# Antibody Fv variants against a Phytophthora integrase zinc-binding domain-containing protein

Target sequence: MDLRDEIVSAYADDAVYTGIVAYLRAPSDEILGALSRNTRNQIDRYHLDGDLLCYNIDKFDAPRVVVPNDDDLRARIIHEFHDSPMGAHLGREKTFAAVSRDFFWPHMYKWVRKWVRTCDTCQ

Starting Fv, with heavy (HC) and light (LC) chains each numbered sequentially: VH: EVQLVESGAEVKKPGSSVKVSCKASGGTFSSYSISWVRQAPGQGLEWMGRILPILGLARYAQKFQGRVTITADESTSTAYMELSSLRSEDTAVYYCARALSASMPFAPAYWGQGTTVTVSS VL: QSALTQPASVSGSLGQSVTISCTGTSSDFGNLEDVSWYQQHPGKAPNLMIYDTNRFSGVSNRFSGSKSGNTASLTISGLQAEDEADYYCSSALNPTSLVFGGGTKLTVL

The predicted pose of the binder on its target:
Amino acid sequence: MDLRDEIVSAYADDAVYTGIVAYLRAPSDEILGALSRNTRNQIDRYHLDGDLLCYNIDKFDAPRVVVPNDDDLRARIIHEFHDSPMGAHLGREKTFAAVSRDFFWPHMYKWVRKWVRTCDTCQ
Amino acid sequence: EVQLVESGAEVKKPGSSVKVSCKASGGTFSSYSISWVRQAPGQGLEWMGRILPILGLARYAQKFQGRVTITADESTSTAYMELSSLRSEDTAVYYCARALSASMPFAPAYWGQGTTVTVSS
Amino acid sequence: QSALTQPASVSGSLGQSVTISCTGTSSDFGNLEDVSWYQQHPGKAPNLMIYDTNRFSGVSNRFSGSKSGNTASLTISGLQAEDEADYYCSSALNPTSLVFGGGTKLTVL
């Protein structure tokens, strides 16, 4: 299963994003009202690109692919974008920059920091 | 060795569309961004956009937003660029280029030989 | 209009050094990010020479890149006839967009 398919299938198991996807597929006041207040306040930032959930950090910036709360999935993405062409691992700031170009999830900087801190090769 | 092979030259009429293909070989395709860059005769390089194939998600330069569509097919390791509503100033060589690494999408490193698109009446 | 300014042309004699500048021209460029340099011979695709300040694989150590603030520089030492080409810088315009400079024609005298 490729990364896109893994991300898409993982939305169903995420308590927050399953509701957002359901709303975007079939908008109604009833479904909107069932979302949390924080989710409703942010709902205009989300859209679907086919089955992928996307998030706008800024109205003039390109949307980011939302990665559901799955430790292995988020770690795999960080790992994929951590390496440099010279085989040296990027530091925390450059890894965050690389991942944030195409991906979004809550507290992503903290996730990247934790991952880099515990990266055996980086030690 | 990473190699990018582009489709052949095209002659198009104003108002039509062109779709250029870019087949990658000799390396990983899905996690590396593919950029499209054009060069009009006697002019400089102009970035049009990029795609991250594993996500099927493209970014476009503002100048081309609404006229360009960039796609990728992981099963064939091929990226595509389609430019619509062609005008004479779209006459150019169109390059595809694969990023240096997954972490460096703004360093196009491996370039195709270019596809000449001529727009004339 | 390019947000990166390069001189239209530079020249140098065989064996000498030249430096090509690349300067951000708008307030959107505080410091240049993700700067790269490309060499292009007539009728050929561009070749990546420098990414950030590192040489791409197989590029001669006569080529070096540096960056300070909103200006990046490509220095070519020990000029050879084969160095005669067009040179482009590129930089991230924002987190999702790339821009190229207008290009510099290097003539080797």
């Amino acid at each position: 299963m490729d990364l896109r398919d893994e991300i898409v299938s993982a939305y169903a198991d995420d308590a927050v994003y399953t509701g957002i996807v359901a709303y975007l597929r079939a908008p109604s006041d009833e479904i909107l009202g069932a979302l949390s207040r924080n989710t409703r306040n942010q709902i205009d930032r989300y859209h679907l690109d086919g089955d992928l959930l996307c998030y706008n950090i800024d109205k003039f910036d390109a949307p980011r692919v939302v990665v559901p709360n799955d430790d292995d999935l988020r770690a795999r993405i960080i790992h994929e974008f951590h390496d440099s062409p010279m085989g040296a691992h990027l530091g925390r700031e450059k890894t965050f920059a690389a991942v944030s170009r195409d991906f979004f999830w809550p507290h992503m900087y903290k996730w990247v920091r934790k991952w880099v801190r515990t990266c055996d090769t980086c030690q | 060795e990473v190699q990018l092979v582009e489709s052949g030259a095209e002659v198009k009429k104003p108002g039509s569309s062109v779709k250029v293909s870019c087949k990658a070989s000799g390396g990983t395709f899905s996690s590396y961004s593919i950029s499209w860059v054009r060069q009009a005769p006697g002019q400089g390089l102009e970035w049009m956009g990029r795609i991250l194939p594993i996500l099927g998600l493209a970014r476009y330069a503002q100048k081309f937003q609404g006229r360009v569509t960039i796609t990728a097919d992981e099963s064939t390791s091929t990226a595509y660029m389609e430019l619509s509503s062609l005008r004479s100033e779209d006459t150019a060589v169109y390059y595809c280029a694969r990023a240096l690494s997954a972490s460096m999408p703004f360093a196009p490193a491996y370039w195709g030989q270019g596809t000449t698109v001529t727009v004339s009446s | 209009q390019s947000a990166l300014t390069q001189p239209a042309s530079v020249s140098g004699s065989l064996g000498q050094s030249v430096t090509i500048s690349c300067t951000g021209t708008s307030s959107d460029f505080g410091n240049l990010e993700d700067v790269s340099w490309y060499q292009q011979h007539p009728g050929k695709a561009p070749n990546l020479m420098i990414y950030d300040t590192n040489r791409f694989s197989g590029v001669s150590n006569r080529f070096s890149g540096s960056k300070s603030g909103n200006t990046a520089s490509l220095t070519i030492s020990g000029l050879q006839a084969e160095d005669e080409a067009d040179y482009y810088c590129s930089s991230a315009l924002n987190p999702t967009s790339l821009v190229f400079g207008g290009g510099t024609k290097l003539t080797v005298l």

All structures and effects on binding are computed, and none has been tested experimentally.

## HC L57->Q

The first variant replaces HC L57, a CDR-H2 residue that grazes target D49, P63 and V65, with glutamine. Predicted binding is far worse than that of the starting design, which remains the incumbent. No reliable complex emerges, but a polar amide may suit the nonpolar proline and valine poorly.

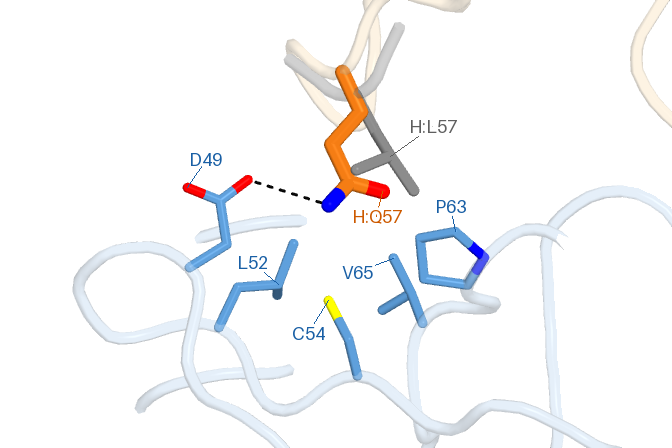
HC L57->Q near target D49, P63 and V65, with the old side chain gray, the new one orange and target residues blue. These views use one predicted model apiece and draw its polar contacts as dashes; the discussion ignores those that don't recur across predictions.

## HC I54->M

HC I54 in CDR-H2 rests against target L3. Changing it to methionine is predicted to help binding, and this variant becomes the incumbent. M54 reaches both target L3 and F81, suggesting that a longer, flexible side chain fills this hydrophobic patch better. Elsewhere, LC T96 gains a hydrogen bond to target D61, while LC D52 loses its salt bridge to target K94.

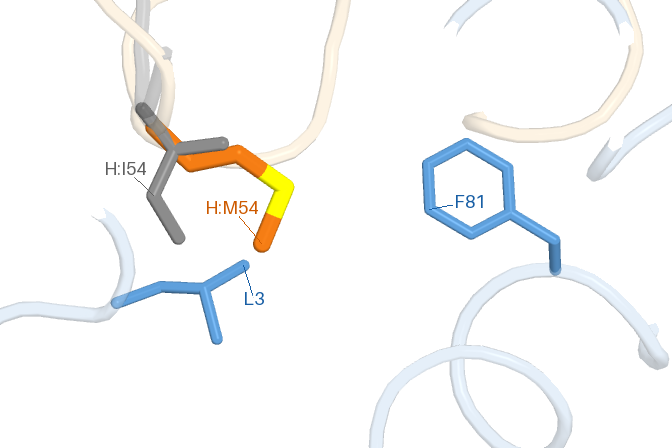
HC I54->M with target L3 and F81.

## HC F106->Y

Tyrosine replaces HC F106, a CDR-H3 residue in marginal contact with target R101. Modeled binding holds steady, and the incumbent stays. Y106 lies more fully against the arginine, apparently with little benefit.

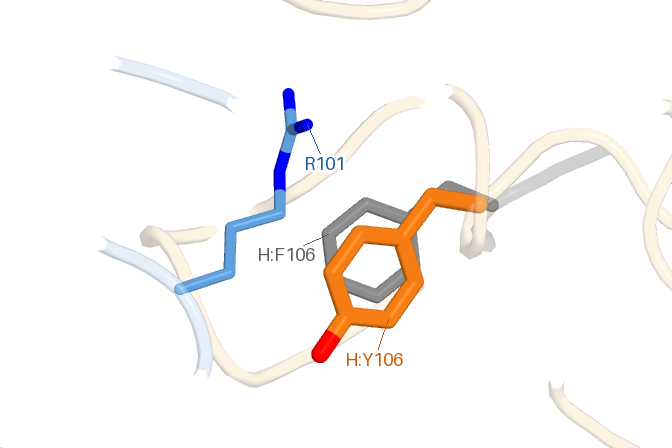
HC F106->Y beside target R101.

## HC A102->L

HC A102 in CDR-H3, which sits against target F81, becomes leucine. Our model suggests that this severely hinders recognition, so alanine is retained. The variant cannot be placed with confidence, possibly because leucine needs more room than the site offers.

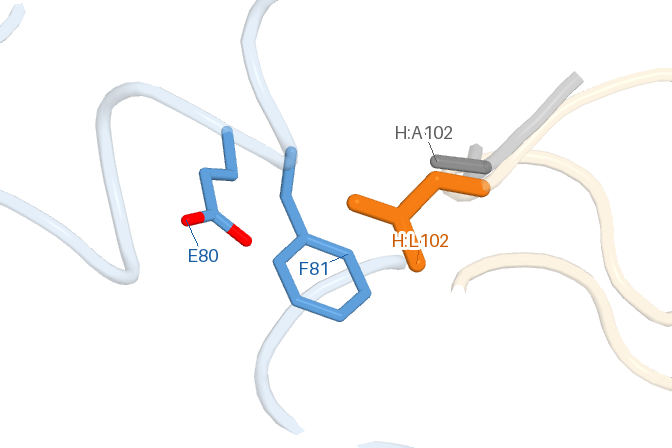
HC A102->L with target E80 and F81.

## HC A102->F

The same alanine beside target F81 now becomes phenylalanine. Binding is expected to be far worse than the incumbent's. No dependable binding mode results; aromatic rings can stack, but crowding probably prevents that here.

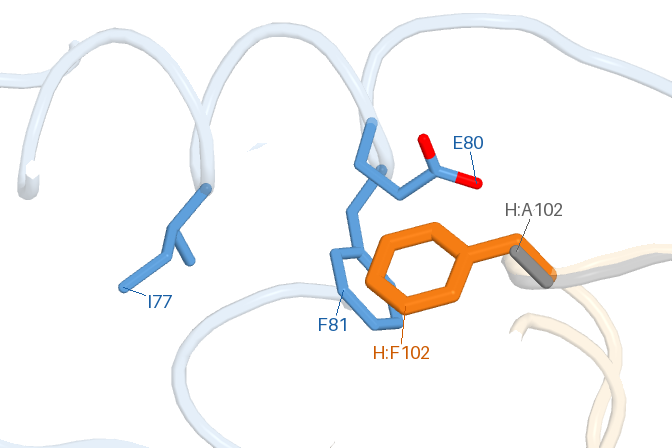
HC A102->F, superimposed on the earlier design's pose, with target I77, E80 and F81.

## HC S103->F

Phenylalanine replaces HC S103 in CDR-H3, which hydrogen-bonds to the backbone of target D83 and, through its own backbone, to target R101. The mutation is predicted to hurt binding badly and is dropped. The bound geometry is uncertain, but exchanging a small, bonded hydroxyl for a bulky ring plausibly dislodges the loop.

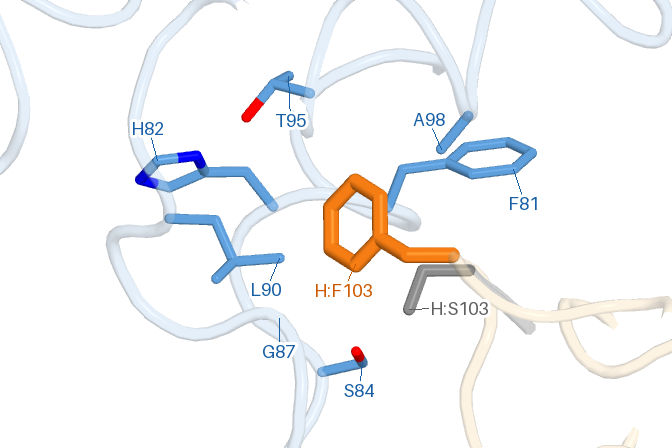
HC S103->F among target F81, S84, L90 and A98.

## HC A102->I

This variant puts isoleucine in place of HC A102, the neighbor of target F81. Computed binding deteriorates sharply, and alanine stays. Again there is no credible complex. With aliphatic and aromatic replacements faring alike, excess size is the likeliest cause.

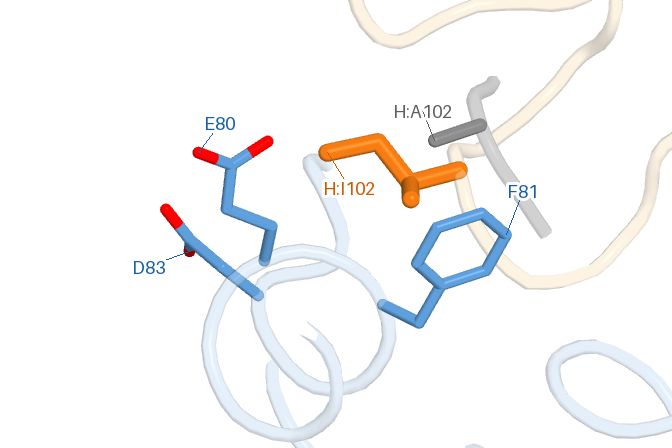
HC A102->I with target E80, F81 and D83.

## HC P108->L / LC N94->S

HC P108 in CDR-H3, which has no persistent target contact, becomes leucine, while LC N94 in CDR-L3, which brushes target D61, becomes serine. Our model suggests that the pair enhances recognition, and both mutations enter the incumbent.

LC S94 hydrogen-bonds to target D61, and nearby LC T96 adds packing against that residue and a hydrogen bond to the backbone of target A62. HC L108 still lacks a steady contact. The shorter serine may let CDR-L3 settle closer, but leucine could act indirectly through CDR-H3, so neither can be credited alone.

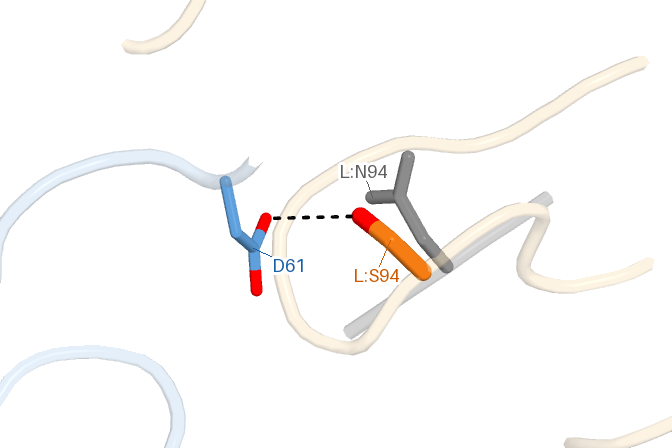
LC N94->S beside target D61.

## HC S103->I / LC T96->V

Isoleucine replaces HC S103, the hydrogen-bonding partner of target D83 and R101, and valine replaces LC T96, which contacts and bonds to target D61 and A62. Predicted binding is far worse than the incumbent's, and neither is kept. The model finds no trustworthy arrangement. Each mutation removes a bonded hydroxyl, a plausible cost, although their shares cannot be separated.

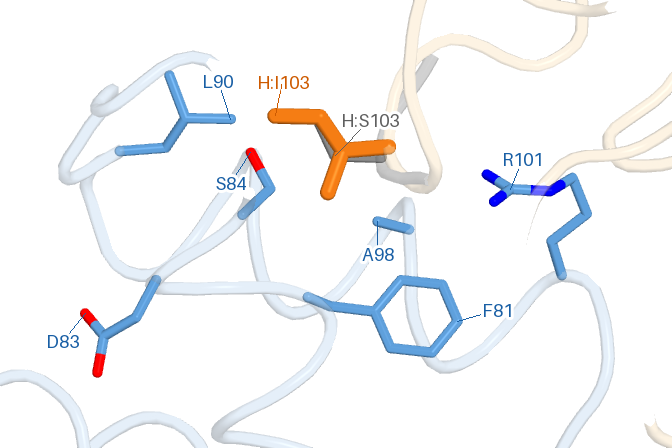
HC S103->I among target F81, D83, A98 and R101.

## HC P105->E / LC T96->R

HC P105 in CDR-H3, lying against target R101, becomes glutamate, and LC T96, bonded to target D61 and A62, becomes arginine. The combination hurts modeled binding and is set aside.

HC E105 keeps the packing and forms a salt bridge with target R101, but also approaches the like-charged target D102. LC R96 gives up the threonine's contacts and only skims target R101. Although the HC A102 backbone gains a hydrogen bond to that arginine, LC D34 loses its salt bridge to it, LC S94 its bond to target D61, and HC M54 its contact with target F81. These scattered losses probably outweigh the gains.

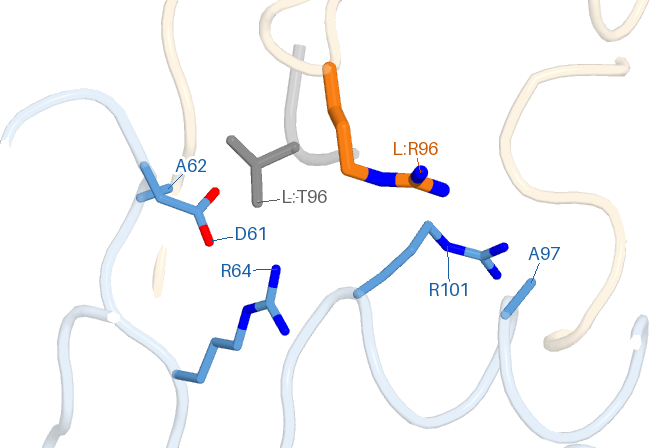
LC T96->R with target D61, A62, R64 and R101.

## HC L52->N

Asparagine replaces HC L52, which nestles against target F81, D102 and F103 from CDR-H2. In the prediction, binding deteriorates greatly, so leucine remains. No well-defined complex forms, perhaps because a polar amide cannot replace hydrophobic packing against the aromatic rings.

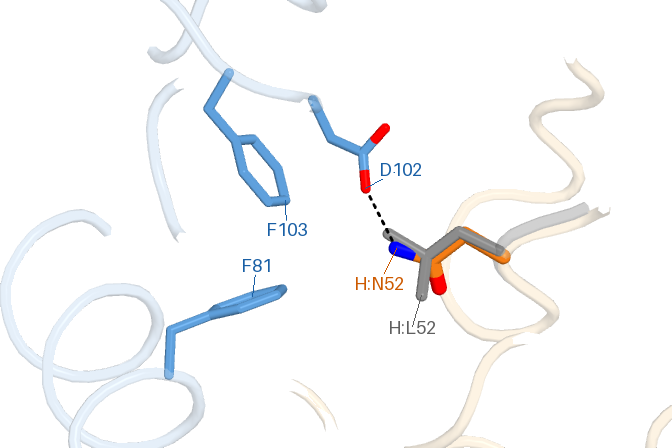
HC L52->N with target F81, D102 and F103.

## HC M104->L / HC F106->W

In CDR-H3, HC M104 rests on target P85 and becomes leucine, while HC F106 grazes target R101 and becomes tryptophan. Our model suggests that this hinders recognition, and the incumbent stands. The new residues make essentially the same contacts, which leaves the decline unexplained.

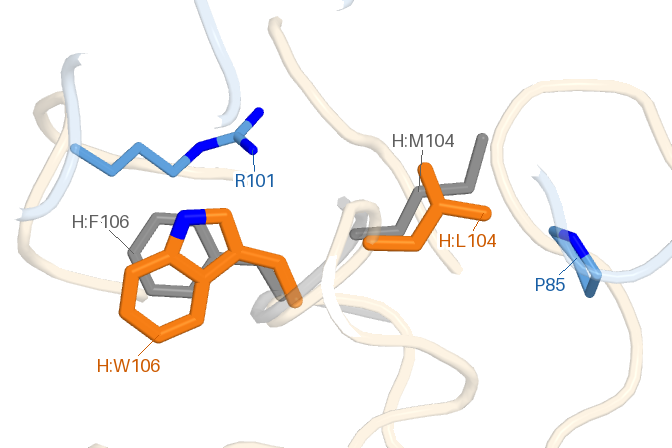
HC M104->L / HC F106->W with target P85 and R101.

## HC S101->F / HC F106->Q

Phenylalanine replaces HC S101, a CDR-H3 neighbor of target P85, and glutamine replaces HC F106 at the edge of target R101. Expected binding is worse than the incumbent's, so neither carries forward. HC F101 still meets the proline and HC Q106 still brushes the arginine, so the contacts identify neither a cause nor the mutation responsible.

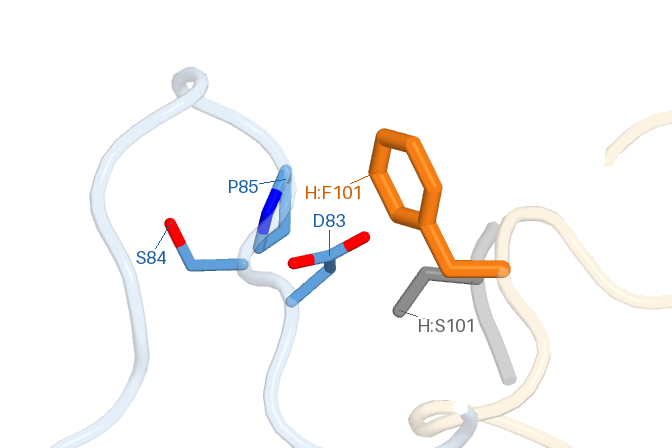
HC S101->F with target D83, S84 and P85.

## HC R50->K

HC R50 in CDR-H2 forms a salt bridge with target D102. Changing it to lysine is predicted to be neutral, and the incumbent keeps arginine. K50 scarcely reaches the aspartate, LC S94 and T96 lose some contacts with target D61 and A62, and HC R59 nears the like-charged target R64. New packing of HC L55 on target L3 and HC L57 on target D102 may compensate.

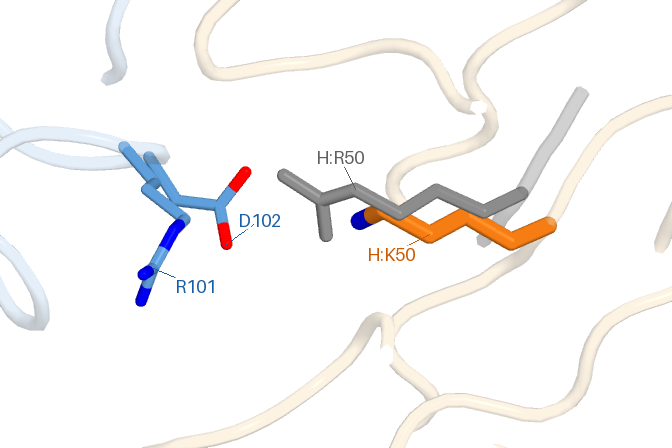
HC R50->K with target R101 and D102.

## HC M104->Y

Here HC M104, in contact with target P85, becomes tyrosine. Computed binding deteriorates, and methionine stays. Y104 touches both target P85 and L90, but HC S103 loses its backbone hydrogen bond to target R101. The rigid ring may shift a loop that flexible methionine leaves undisturbed.

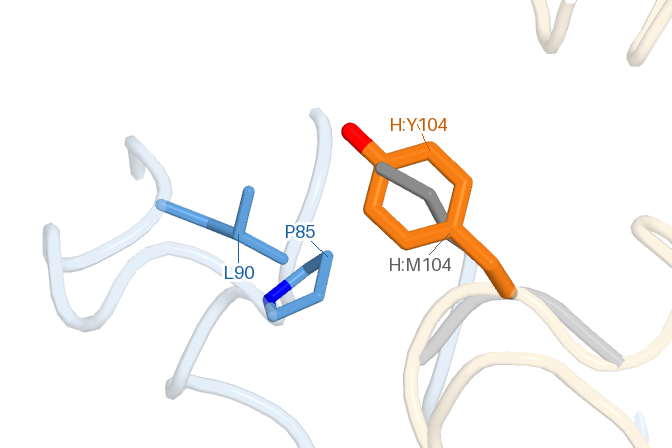
HC M104->Y with target P85 and L90.

## HC S101->R

Arginine takes the place of HC S101, which lies against target P85. Our model suggests that recognition is essentially unaffected, so the incumbent is unchanged. The arginine leaves the proline and only grazes target D83, implying that the serine's contact contributes little.

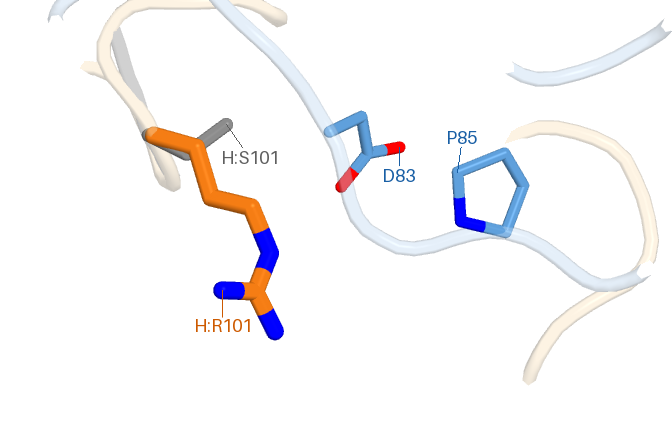
HC S101->R with target D83 and P85.

## HC G56->R

HC G56 in CDR-H2, in faint contact with target R4, becomes arginine. Predicted binding is better than the incumbent's, and the mutation is kept. R56 forms salt bridges with target D2 and D5 and lies along target R4, so attraction to the acids seemingly outweighs the nearby like charge. HC M54 also gains a backbone-to-backbone hydrogen bond with target R4, and HC L55 now contacts target L3.

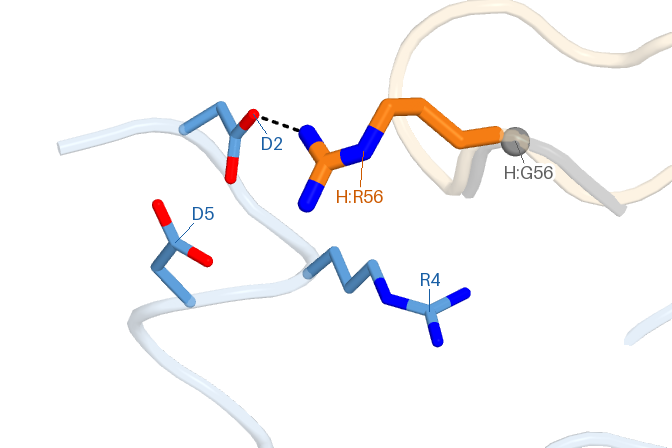
HC G56->R with target D2, R4 and D5.

## HC I54->M / HC G56->R / HC P108->L / LC N94->S

The best design overall carries these four mutations. It is predicted to bind far better than the start, with moderate confidence in the modeled interface.

Final sequence: VH: EVQLVESGAEVKKPGSSVKVSCKASGGTFSSYSISWVRQAPGQGLEWMGRILPMLRLARYAQKFQGRVTITADESTSTAYMELSSLRSEDTAVYYCARALSASMPFALAYWGQGTTVTVSS VL: QSALTQPASVSGSLGQSVTISCTGTSSDFGNLEDVSWYQQHPGKAPNLMIYDTNRFSGVSNRFSGSKSGNTASLTISGLQAEDEADYYCSSALSPTSLVFGGGTKLTVL

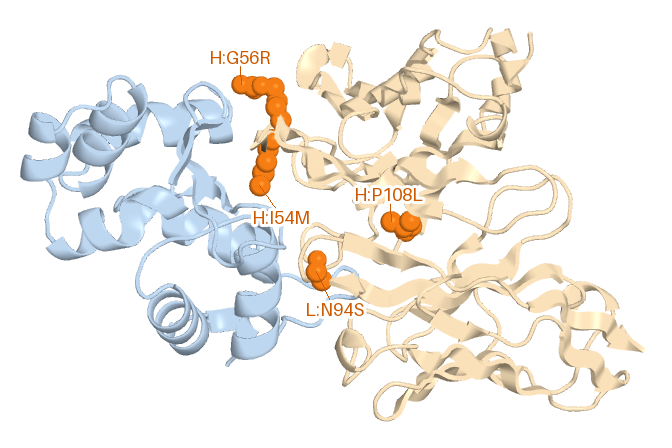
The final complex, with the target pale blue, the binder pale orange and side chains that differ from the start as orange spheres.

The predictions favor a hydrophobic CDR-H2, with HC L52, M54, L55 and L57 around target L3, V65, F81 and F103. They also favor complementary charges nearby: HC R56 at target D2 and D5, HC R59 and a basic HC residue 50 near target D102, and LC D34 at target R101. In CDR-H3, they favor a small HC A102, a hydrogen-bonding HC S103 and a flexible HC M104 against target P85. Small hydroxyl side chains at LC 94 and 96 appear to suit target D61 and A62.

The clearest things to avoid, by these predictions, are bulk at HC 102 or 103 and polar amides at HC 52 or 57. Arginine at HC 101 and tyrosine at HC 106 are tolerated but bring no expected gain.